Client: The target is a Rap1a immunity protein domain-containing protein from Rhodobacterales, possibly just one domain of it.

Target sequence: MTVYQLLGALGDTAERGDVGNYLRGIIRKELASETPAFCPQDGQGRVDATALRDFALAKAPATADQKDMAARAVIIGYLEREYPCR

Starting minibinder: GSELDEIKELSGRRLIFKDEGKEYILEVENTDPWLIYSEEEYKETLKSMVKNPEFRNILKKAAESPDERVKNALKEIEDKFGVKIKVKKLN

Co-folded model of the target and the binder:
Amino acid sequence: MTVYQLLGALGDTAERGDVGNYLRGIIRKELASETPAFCPQDGQGRVDATALRDFALAKAPATADQKDMAARAVIIGYLEREYPCR
Amino acid sequence: GSELDEIKELSGRRLIFKDEGKEYILEVENTDPWLIYSEEEYKETLKSMVKNPEFRNILKKAAESPDERVKNALKEIEDKFGVKIKVKKLN
């Protein structure tokens, strides 16, 4: 999934379930690793859809950049900021 | 087809809609443990569901006489919008 696809899905109420599944898959895999990139207390946290959208737009403001950027990298970058391991 | 008469917003997650003289109450609950939308975004989700004639017909049937087809169709809507849906006929 690209950032372009992520931004489209976050803006479409009918695709919010798919975004949730994608996000949870990334989170589950990362938190199961030996050295997770982010560290929520008790493995629990939250991602505000508007805040994630704003973060993604800040990382990839132009459409061409959005199409070339992996959504996974932006999601992990957001979670690193919100839930730093130290 | 069916025409939506009225929408009355009760909260960010509860809405009454009137269709063909009948009233229904629609509620949603977030099912995602991580991804959260604002109350305003939930309001838009509720309105989007009832404004779509295909989804609205499924919601009405779920409130009135749910069978296996209706339950499966409702599950597809729930998965699409990332919510758990409760709908009841008020009359």
């Amino acid at each position: 999934m690209t950032v372009y696809q992520l931004l489209g899905a976050l803006g479409d109420t009918a695709e919010r379930g798919d975004v949730g599944n994608y996000l949870r898959g990334i989170i589950r895999k990362e938190l199961a690793s030996e050295t997770p990139a982010f560290c929520p207390q008790d493995g629990q946290g939250r991602v505000d859809a508007t805040a994630l959208r704003d973060f993604a737009l800040a990382k990839a403001p132009a459409t061409a950049d959005q199409k070339d950027m992996a959504a996974r990298a932006v999601i992990i970058g957001y979670l690193e900021r919100e839930y730093p391991c130290r | 087809g069916s025409e939506l008469d009225e929408i009355k917003e009760l909260s960010g997650r509860r809405l009454i809609f009137k269709d063909e003289g009948k009233e229904y109450i629609l509620e949603v609950e977030n099912t995602d443990p991580w991804l959260i939308y604002s109350e305003e975004e939930y309001k838009e989700t509720l309105k989007s569901m009832v404004k779509n004639p295909e989804f609205r017909n499924i919601l009405k049937k779920a409130a009135e006489s749910p069978d296996e087809r209706v339950k499966n169709a409702l599950k597809e809507i729930e998965d699409k919008f990332g919510v758990k849906i409760k709908v009841k006929k008020l009359n």

Consultant: Every structure and every rise or fall in binding here is a computational prediction, unconfirmed by measurement.

Client: What does Thr45Ser do in the binder's first helix?

Consultant: It gives a predicted gain and becomes the current lead. Serine keeps threonine's hydrogen bond to target Arg16, and binder Glu44 gains a salt bridge to that arginine. Dropping a methyl group may let these polar partners settle together.

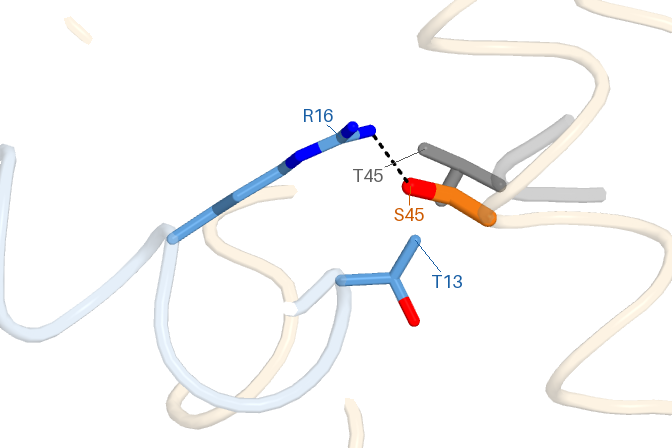
Thr45Ser beside target Thr13 and Arg16, with the old side chain gray, the new one orange and target residues blue. Dashes in these pictures mark polar contacts in a single prediction; the text follows the consensus of the predictions, so the two can differ.

Client: And Pro33Arg, in the loop before that helix?

Consultant: Predicted binding is reduced. Proline rests against target Arg24, whereas arginine only grazes target Gln44, Gly45 and Arg46. Binder Trp34 also loses packing against target Gln44 and Val47, so proline's rigidity may help position it.

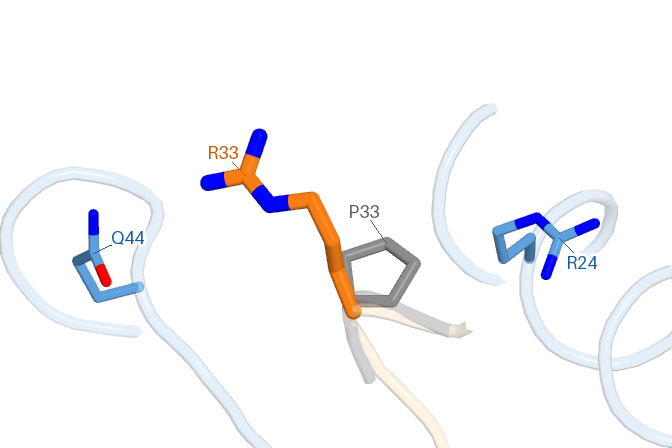
Pro33Arg with target Arg24 and Gln44.

Client: How about Pro33Asn, Glu41Gln and Phe81Asn together?

Consultant: That is a large predicted loss, with no reliable bound arrangement. In the current lead, Pro33 meets target Arg24, first-helix Glu41 hydrogen-bonds to target Arg16 and Thr50, and third-helix Phe81 lies against target Thr13 and Ala14. No single swap can be blamed.

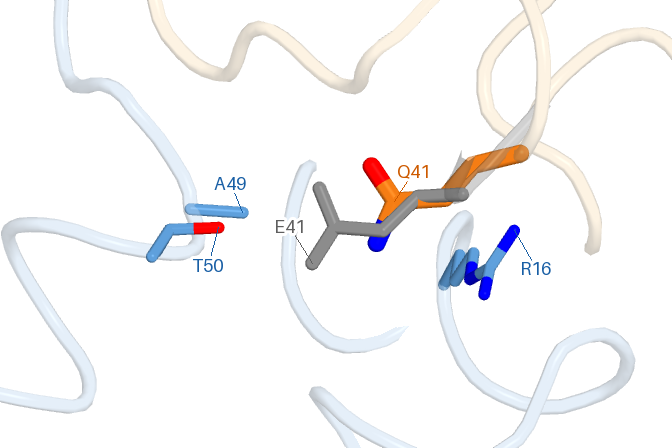
Glu41Gln with target Arg16, Ala49 and Thr50.

Client: What about Pro33Ser, Ile36Val and Glu41Lys?

Consultant: This mutant is predicted to bind far more weakly, and its placement is uncertain. The loop's Ile36 normally leans on target Arg46 and pairs its backbone with target Val47 and Ala49. Losing the proline or putting a positive lysine near target Arg16 could hurt, but neither is isolated.

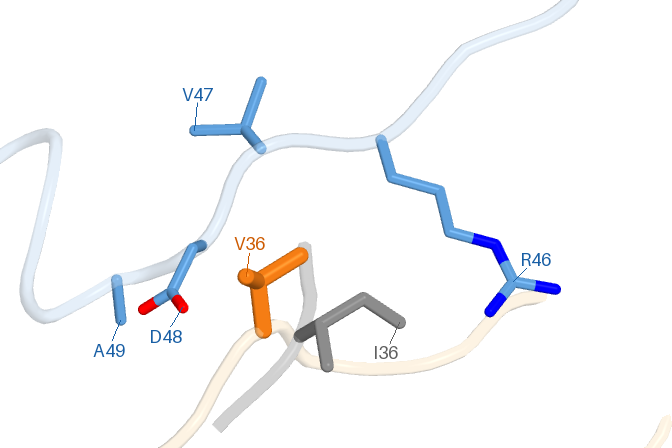
Ile36Val overlaid on the current lead's pose, with target Arg46, Val47, Asp48 and Ala49.

Client: And Ile36Glu, Glu41Ser and Phe81His?

Consultant: The trio outperforms in silico and becomes the current lead. Glu36 trades packing for a salt bridge with target Arg46, keeping the backbone pairing. Ser41 gives up target Thr50 but hydrogen-bonds to target Arg16 through both side chain and backbone. His81 preserves phenylalanine's packing while adding hydrogen bonds to the target's Thr13 backbone and Arg16.

Binder Leu35, Tyr37 and Tyr42 also gain packing, while the Glu44 salt bridge, Ser48's hydrogen bond to target Thr13 and Trp34's contact with target Gln44 disappear. The credit belongs to the set.

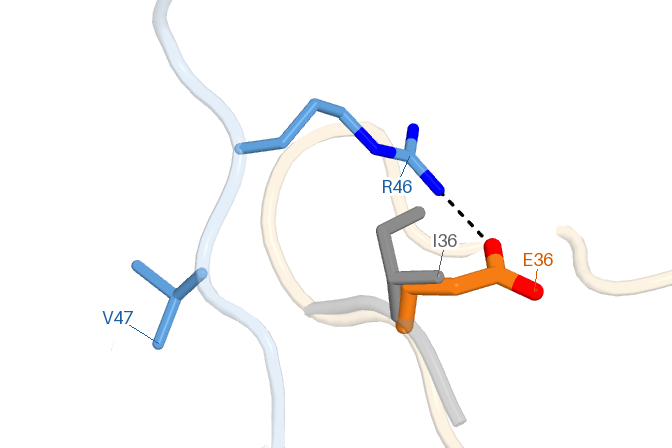
Ile36Glu with target Arg46 and Val47.

Client: What happens with Lys8Tyr, in the first strand, plus Glu36Val?

Consultant: Predicted binding is improved, making this the current lead. Neither residue at position 8 has a lasting target contact. Val36 forfeits the salt bridge but keeps the backbone pairing, and binder Trp34 regains target Gln44. Valine favors an extended backbone, which may suit this pairing, though either swap could be responsible.

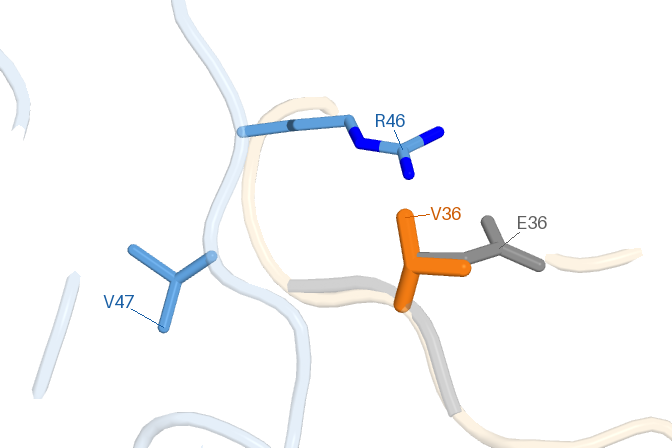
Glu36Val with target Arg46 and Val47.

Client: And Gly1Met, Leu10Gly and Phe55Leu?

Consultant: Predicted binding is essentially unchanged, so the current lead stays. These positions, at the binder's N-terminus, first strand and second helix, make no sustained target contact before or after.

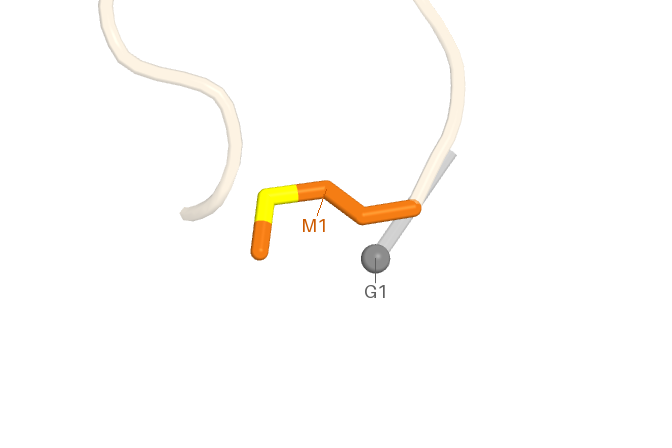
Gly1Met, with no target residue near enough to draw.

Client: How does Ser45Pro fare with Asp79Leu and Val83Ile?

Consultant: It underperforms heavily in silico. Pro45 touches target Thr13 but loses serine's hydrogen bond to target Arg16. Binder Ser41's backbone bond and Tyr42's packing with that arginine go too, suggesting that proline distorts the helix. The other swaps may contribute, though third-helix position 79 only skims target Gly17 either way, and fourth-strand position 83 loses just a faint touch on target Arg16.

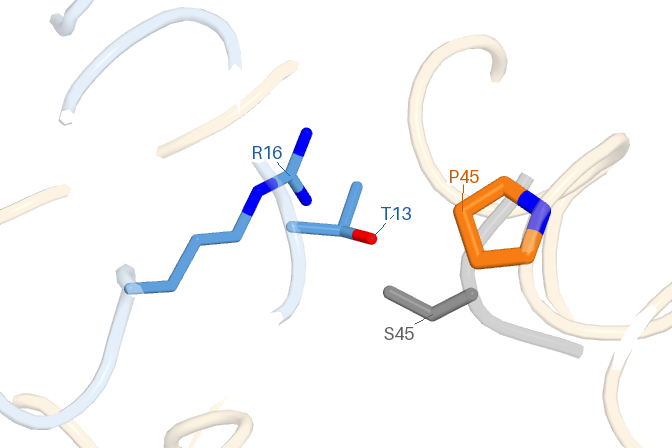
Ser45Pro with target Thr13 and Arg16.

Client: What about Leu10Gly alone?

Consultant: There is no appreciable predicted change, and it is not kept. Neither side of this strand swap engages the target.

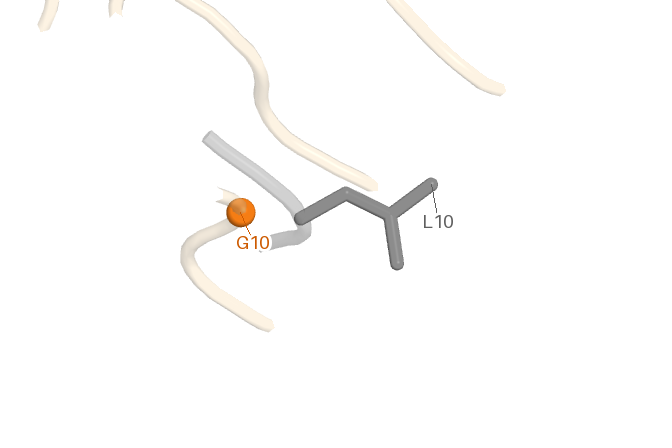
Leu10Gly, with no target residue close enough to show.

Client: And Asp32Glu, Trp34Lys and Tyr37Ser in the loop?

Consultant: Predicted binding is sharply reduced, and no dependable complex emerges. In the current lead, Asp32 forms a salt bridge with target Arg24, Trp34 nestles against target Ile27, Pro40 and Gln44 through Val47, and Tyr37 covers target Leu10, Arg16 and Ala49. Lysine and serine probably cannot replace those broad aromatic surfaces.

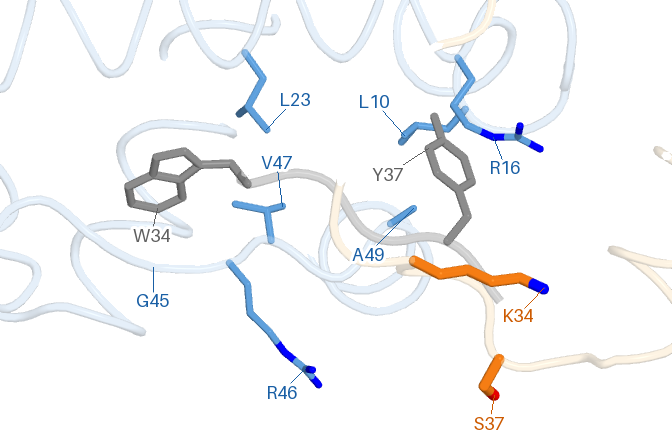
Trp34Lys and Tyr37Ser overlaid on the current lead's pose, with target Leu10, Arg16, Leu23 and Val47 among the residues drawn.

Client: What comes of Leu35Ile, Tyr37Trp and Gly82Glu?

Consultant: A large predicted loss, without a trustworthy pose. The loop's Leu35 normally fits among target Val19, Leu23, Val47 and Ala49, while Gly82, following the third helix, brushes target Arg16 and Gly17. Altered branching at 35 or extra bulk at 37 or 82 might spoil the fit.

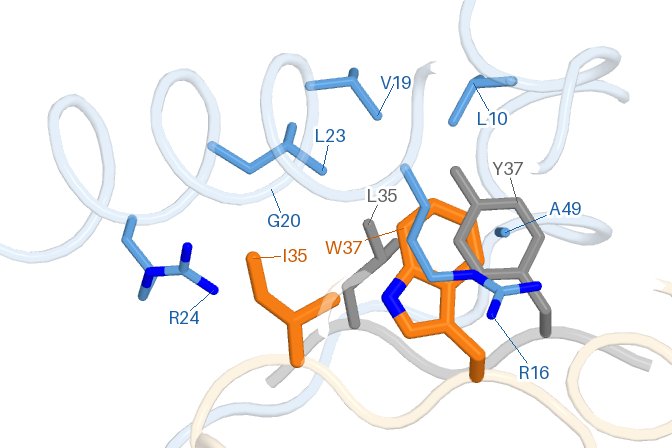
Leu35Ile and Tyr37Trp near target Leu10, Arg16, Val19, Leu23 and Ala49.

Client: And Asp32Gln, Trp34Ile and Leu35Phe?

Consultant: This mutant also falls far behind in silico, with its docking unresolved. It removes the charge facing target Arg24, shrinks the tryptophan and enlarges the leucine. Staying hydrophobic may not be enough if shape matters at 34 and 35.

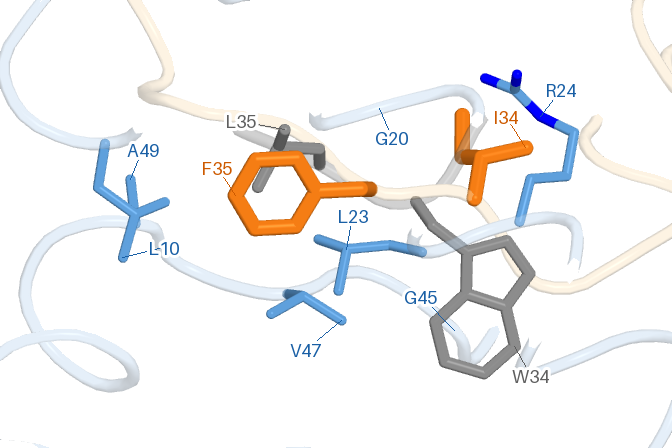
Trp34Ile and Leu35Phe near target Leu23, Arg24, Val47 and Ala49.

Client: How about Tyr37Trp, Tyr42Glu and His81Phe?

Consultant: It is predicted to bind more weakly. Trp37 keeps tyrosine's partners and adds target Val19, so the larger ring can fit. However, first-helix Glu42 scarcely reaches target Arg16, where tyrosine packed. Phe81 lies against target Thr13 and Ala14 without histidine's hydrogen bonds. Those losses may outweigh new contacts from binder Ser45 and Ser48 to target Thr13.

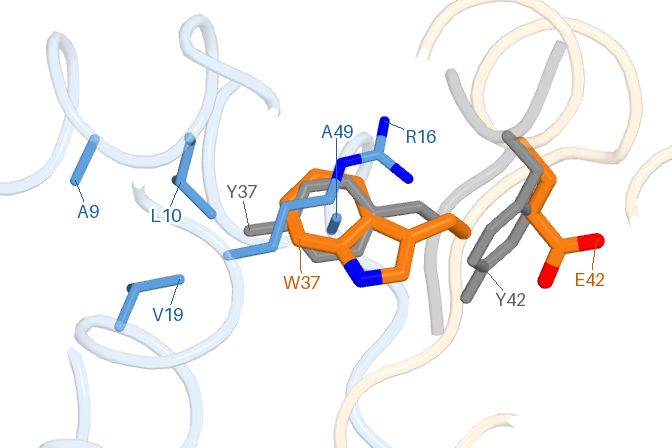
Tyr37Trp and Tyr42Glu with target Ala9, Leu10, Arg16, Val19 and Ala49.

Client: And Met49Leu, in the first helix, with Phe55Leu?

Consultant: Predicted binding drops steeply. Neither position holds the target before or after, so direct contacts don't explain it. Binder Ser45 replaces Glu44 against target Thr13, and His81 loses its backbone bond to target Arg16, perhaps reflecting shifted packing inside the binder.

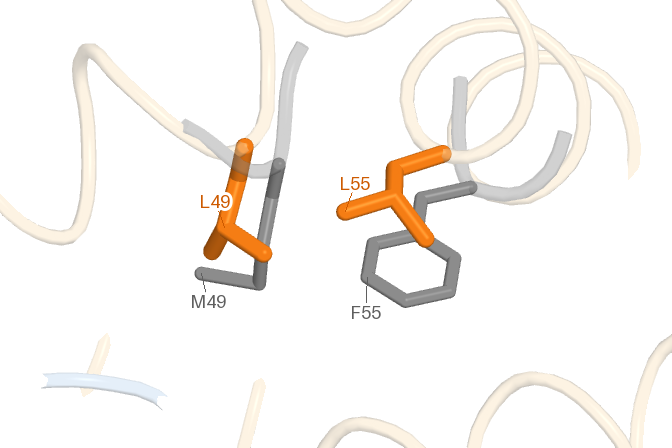
Met49Leu and Phe55Leu, with no target residue within drawing range.

Client: What about Phe55Leu with Glu76Lys, in the third helix?

Consultant: It performs about level with the current lead in silico and is not adopted. Both positions stay off the interface. With Phe55Leu tolerated again, suspicion for the previous loss falls on Met49Leu or that particular pairing.

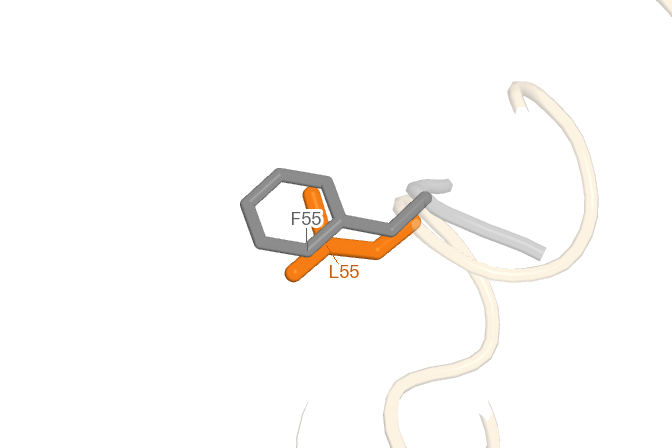
Phe55Leu, with no target residue nearby to draw.

Client: And Tyr42Trp, Glu44Asp and Val83Ser?

Consultant: The predicted loss is large. Trp42 and the shorter Asp44 turn packing on target Arg16 and Thr13, respectively, into glancing contacts, and Ser83 no longer brushes that arginine. Binder Ser45 and His81 lose their hydrogen bonds to it too, and Tyr37 leaves target Leu10. The fit around target Arg16 appears easily disturbed.

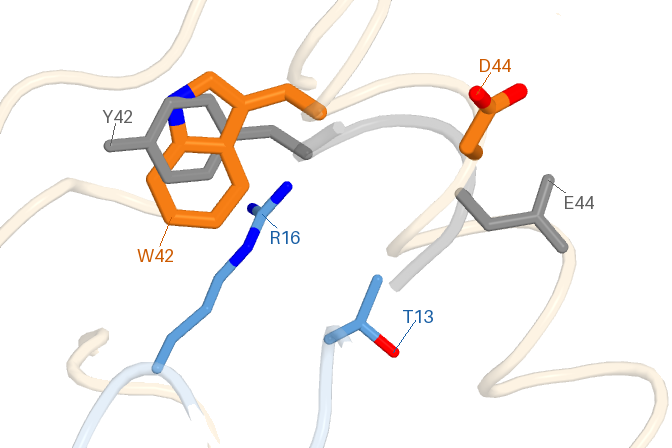
Tyr42Trp and Glu44Asp with target Thr13 and Arg16.

Client: What do Asp32Glu, Trp34Val and His81Phe give?

Consultant: Much weaker predicted binding, and no convincing placement. Glutamate lengthens the partner of target Arg24, valine removes the broad ring, and phenylalanine lacks histidine's polar nitrogens. Phe81 has docked in other designs, so I suspect the loop swaps.

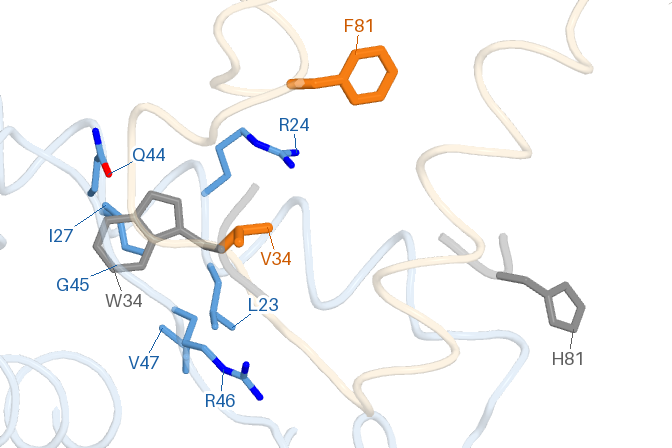
Trp34Val and His81Phe, with target Ile27, Gln44, Arg46 and Val47 among the residues drawn.

Client: And Glu44Val with Lys80Pro?

Consultant: The pair badly underperforms in silico, leaving the pose in doubt. Glu44 normally rests on target Thr13, and third-helix Lys80 makes backbone hydrogen bonds with target Arg16 and Gly17. Proline could deform that helix end, while valine is shorter than glutamate and less suited to helices.

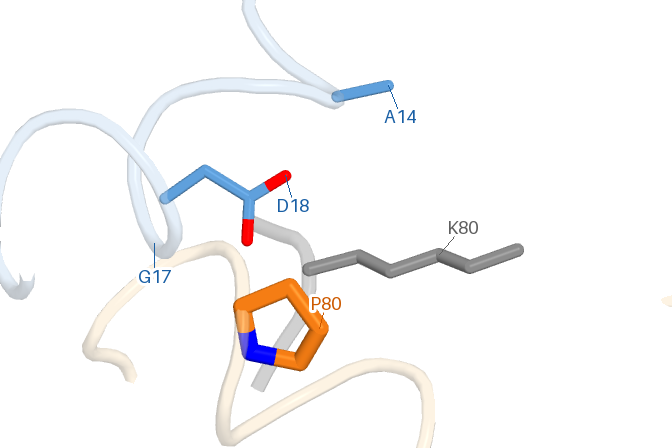
Lys80Pro overlaid on the current lead's pose, with target Ala14, Gly17 and Asp18.

Client: Which design is best overall?

Consultant: The current lead, carrying Lys8Tyr, Ile36Val, Glu41Ser, Thr45Ser and Phe81His. It is predicted to bind far more tightly than the start, with a confidently modelled interface.

Final sequence: GSELDEIYELSGRRLIFKDEGKEYILEVENTDPWLVYSEESYKESLKSMVKNPEFRNILKKAAESPDERVKNALKEIEDKHGVKIKVKKLN

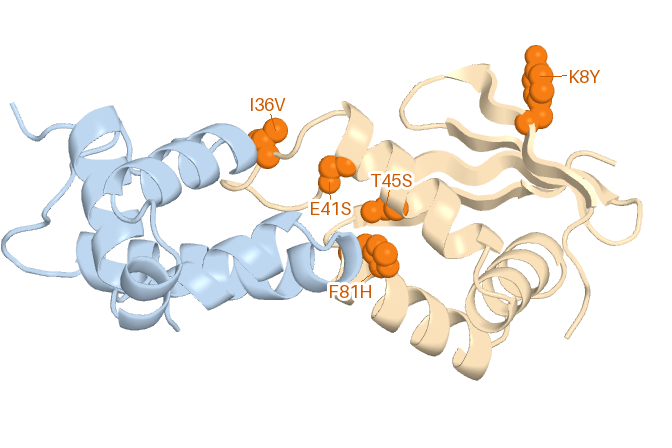
The final complex, with the target pale blue, the binder pale orange and side chains differing from the start as orange spheres.

Client: So what does this target want from a binder?

Consultant: The predictions favor a loop with Asp32 and Pro33 against target Arg24, a broad Trp34 beside target Ile27 and the Gln44 to Val47 stretch, and Leu35 in the hydrophobic patch around target Val19 and Leu23. Position 36 seems to serve mainly through backbone pairing with target Val47 and Ala49, and valine suits it.

Around target Arg16 and Thr13, they favor tyrosines at binder positions 37 and 42, small hydrogen-bonding serines at 41 and 45, a long Glu44, an undistorted backbone at 80, and a ring that can hydrogen-bond, histidine, at 81.

They argue against arginine at 33 and, less certainly because those swaps come in groups, against replacing Trp34 or Leu35, putting proline at 45 or 80, or disturbing Met49, even though it lies off the interface.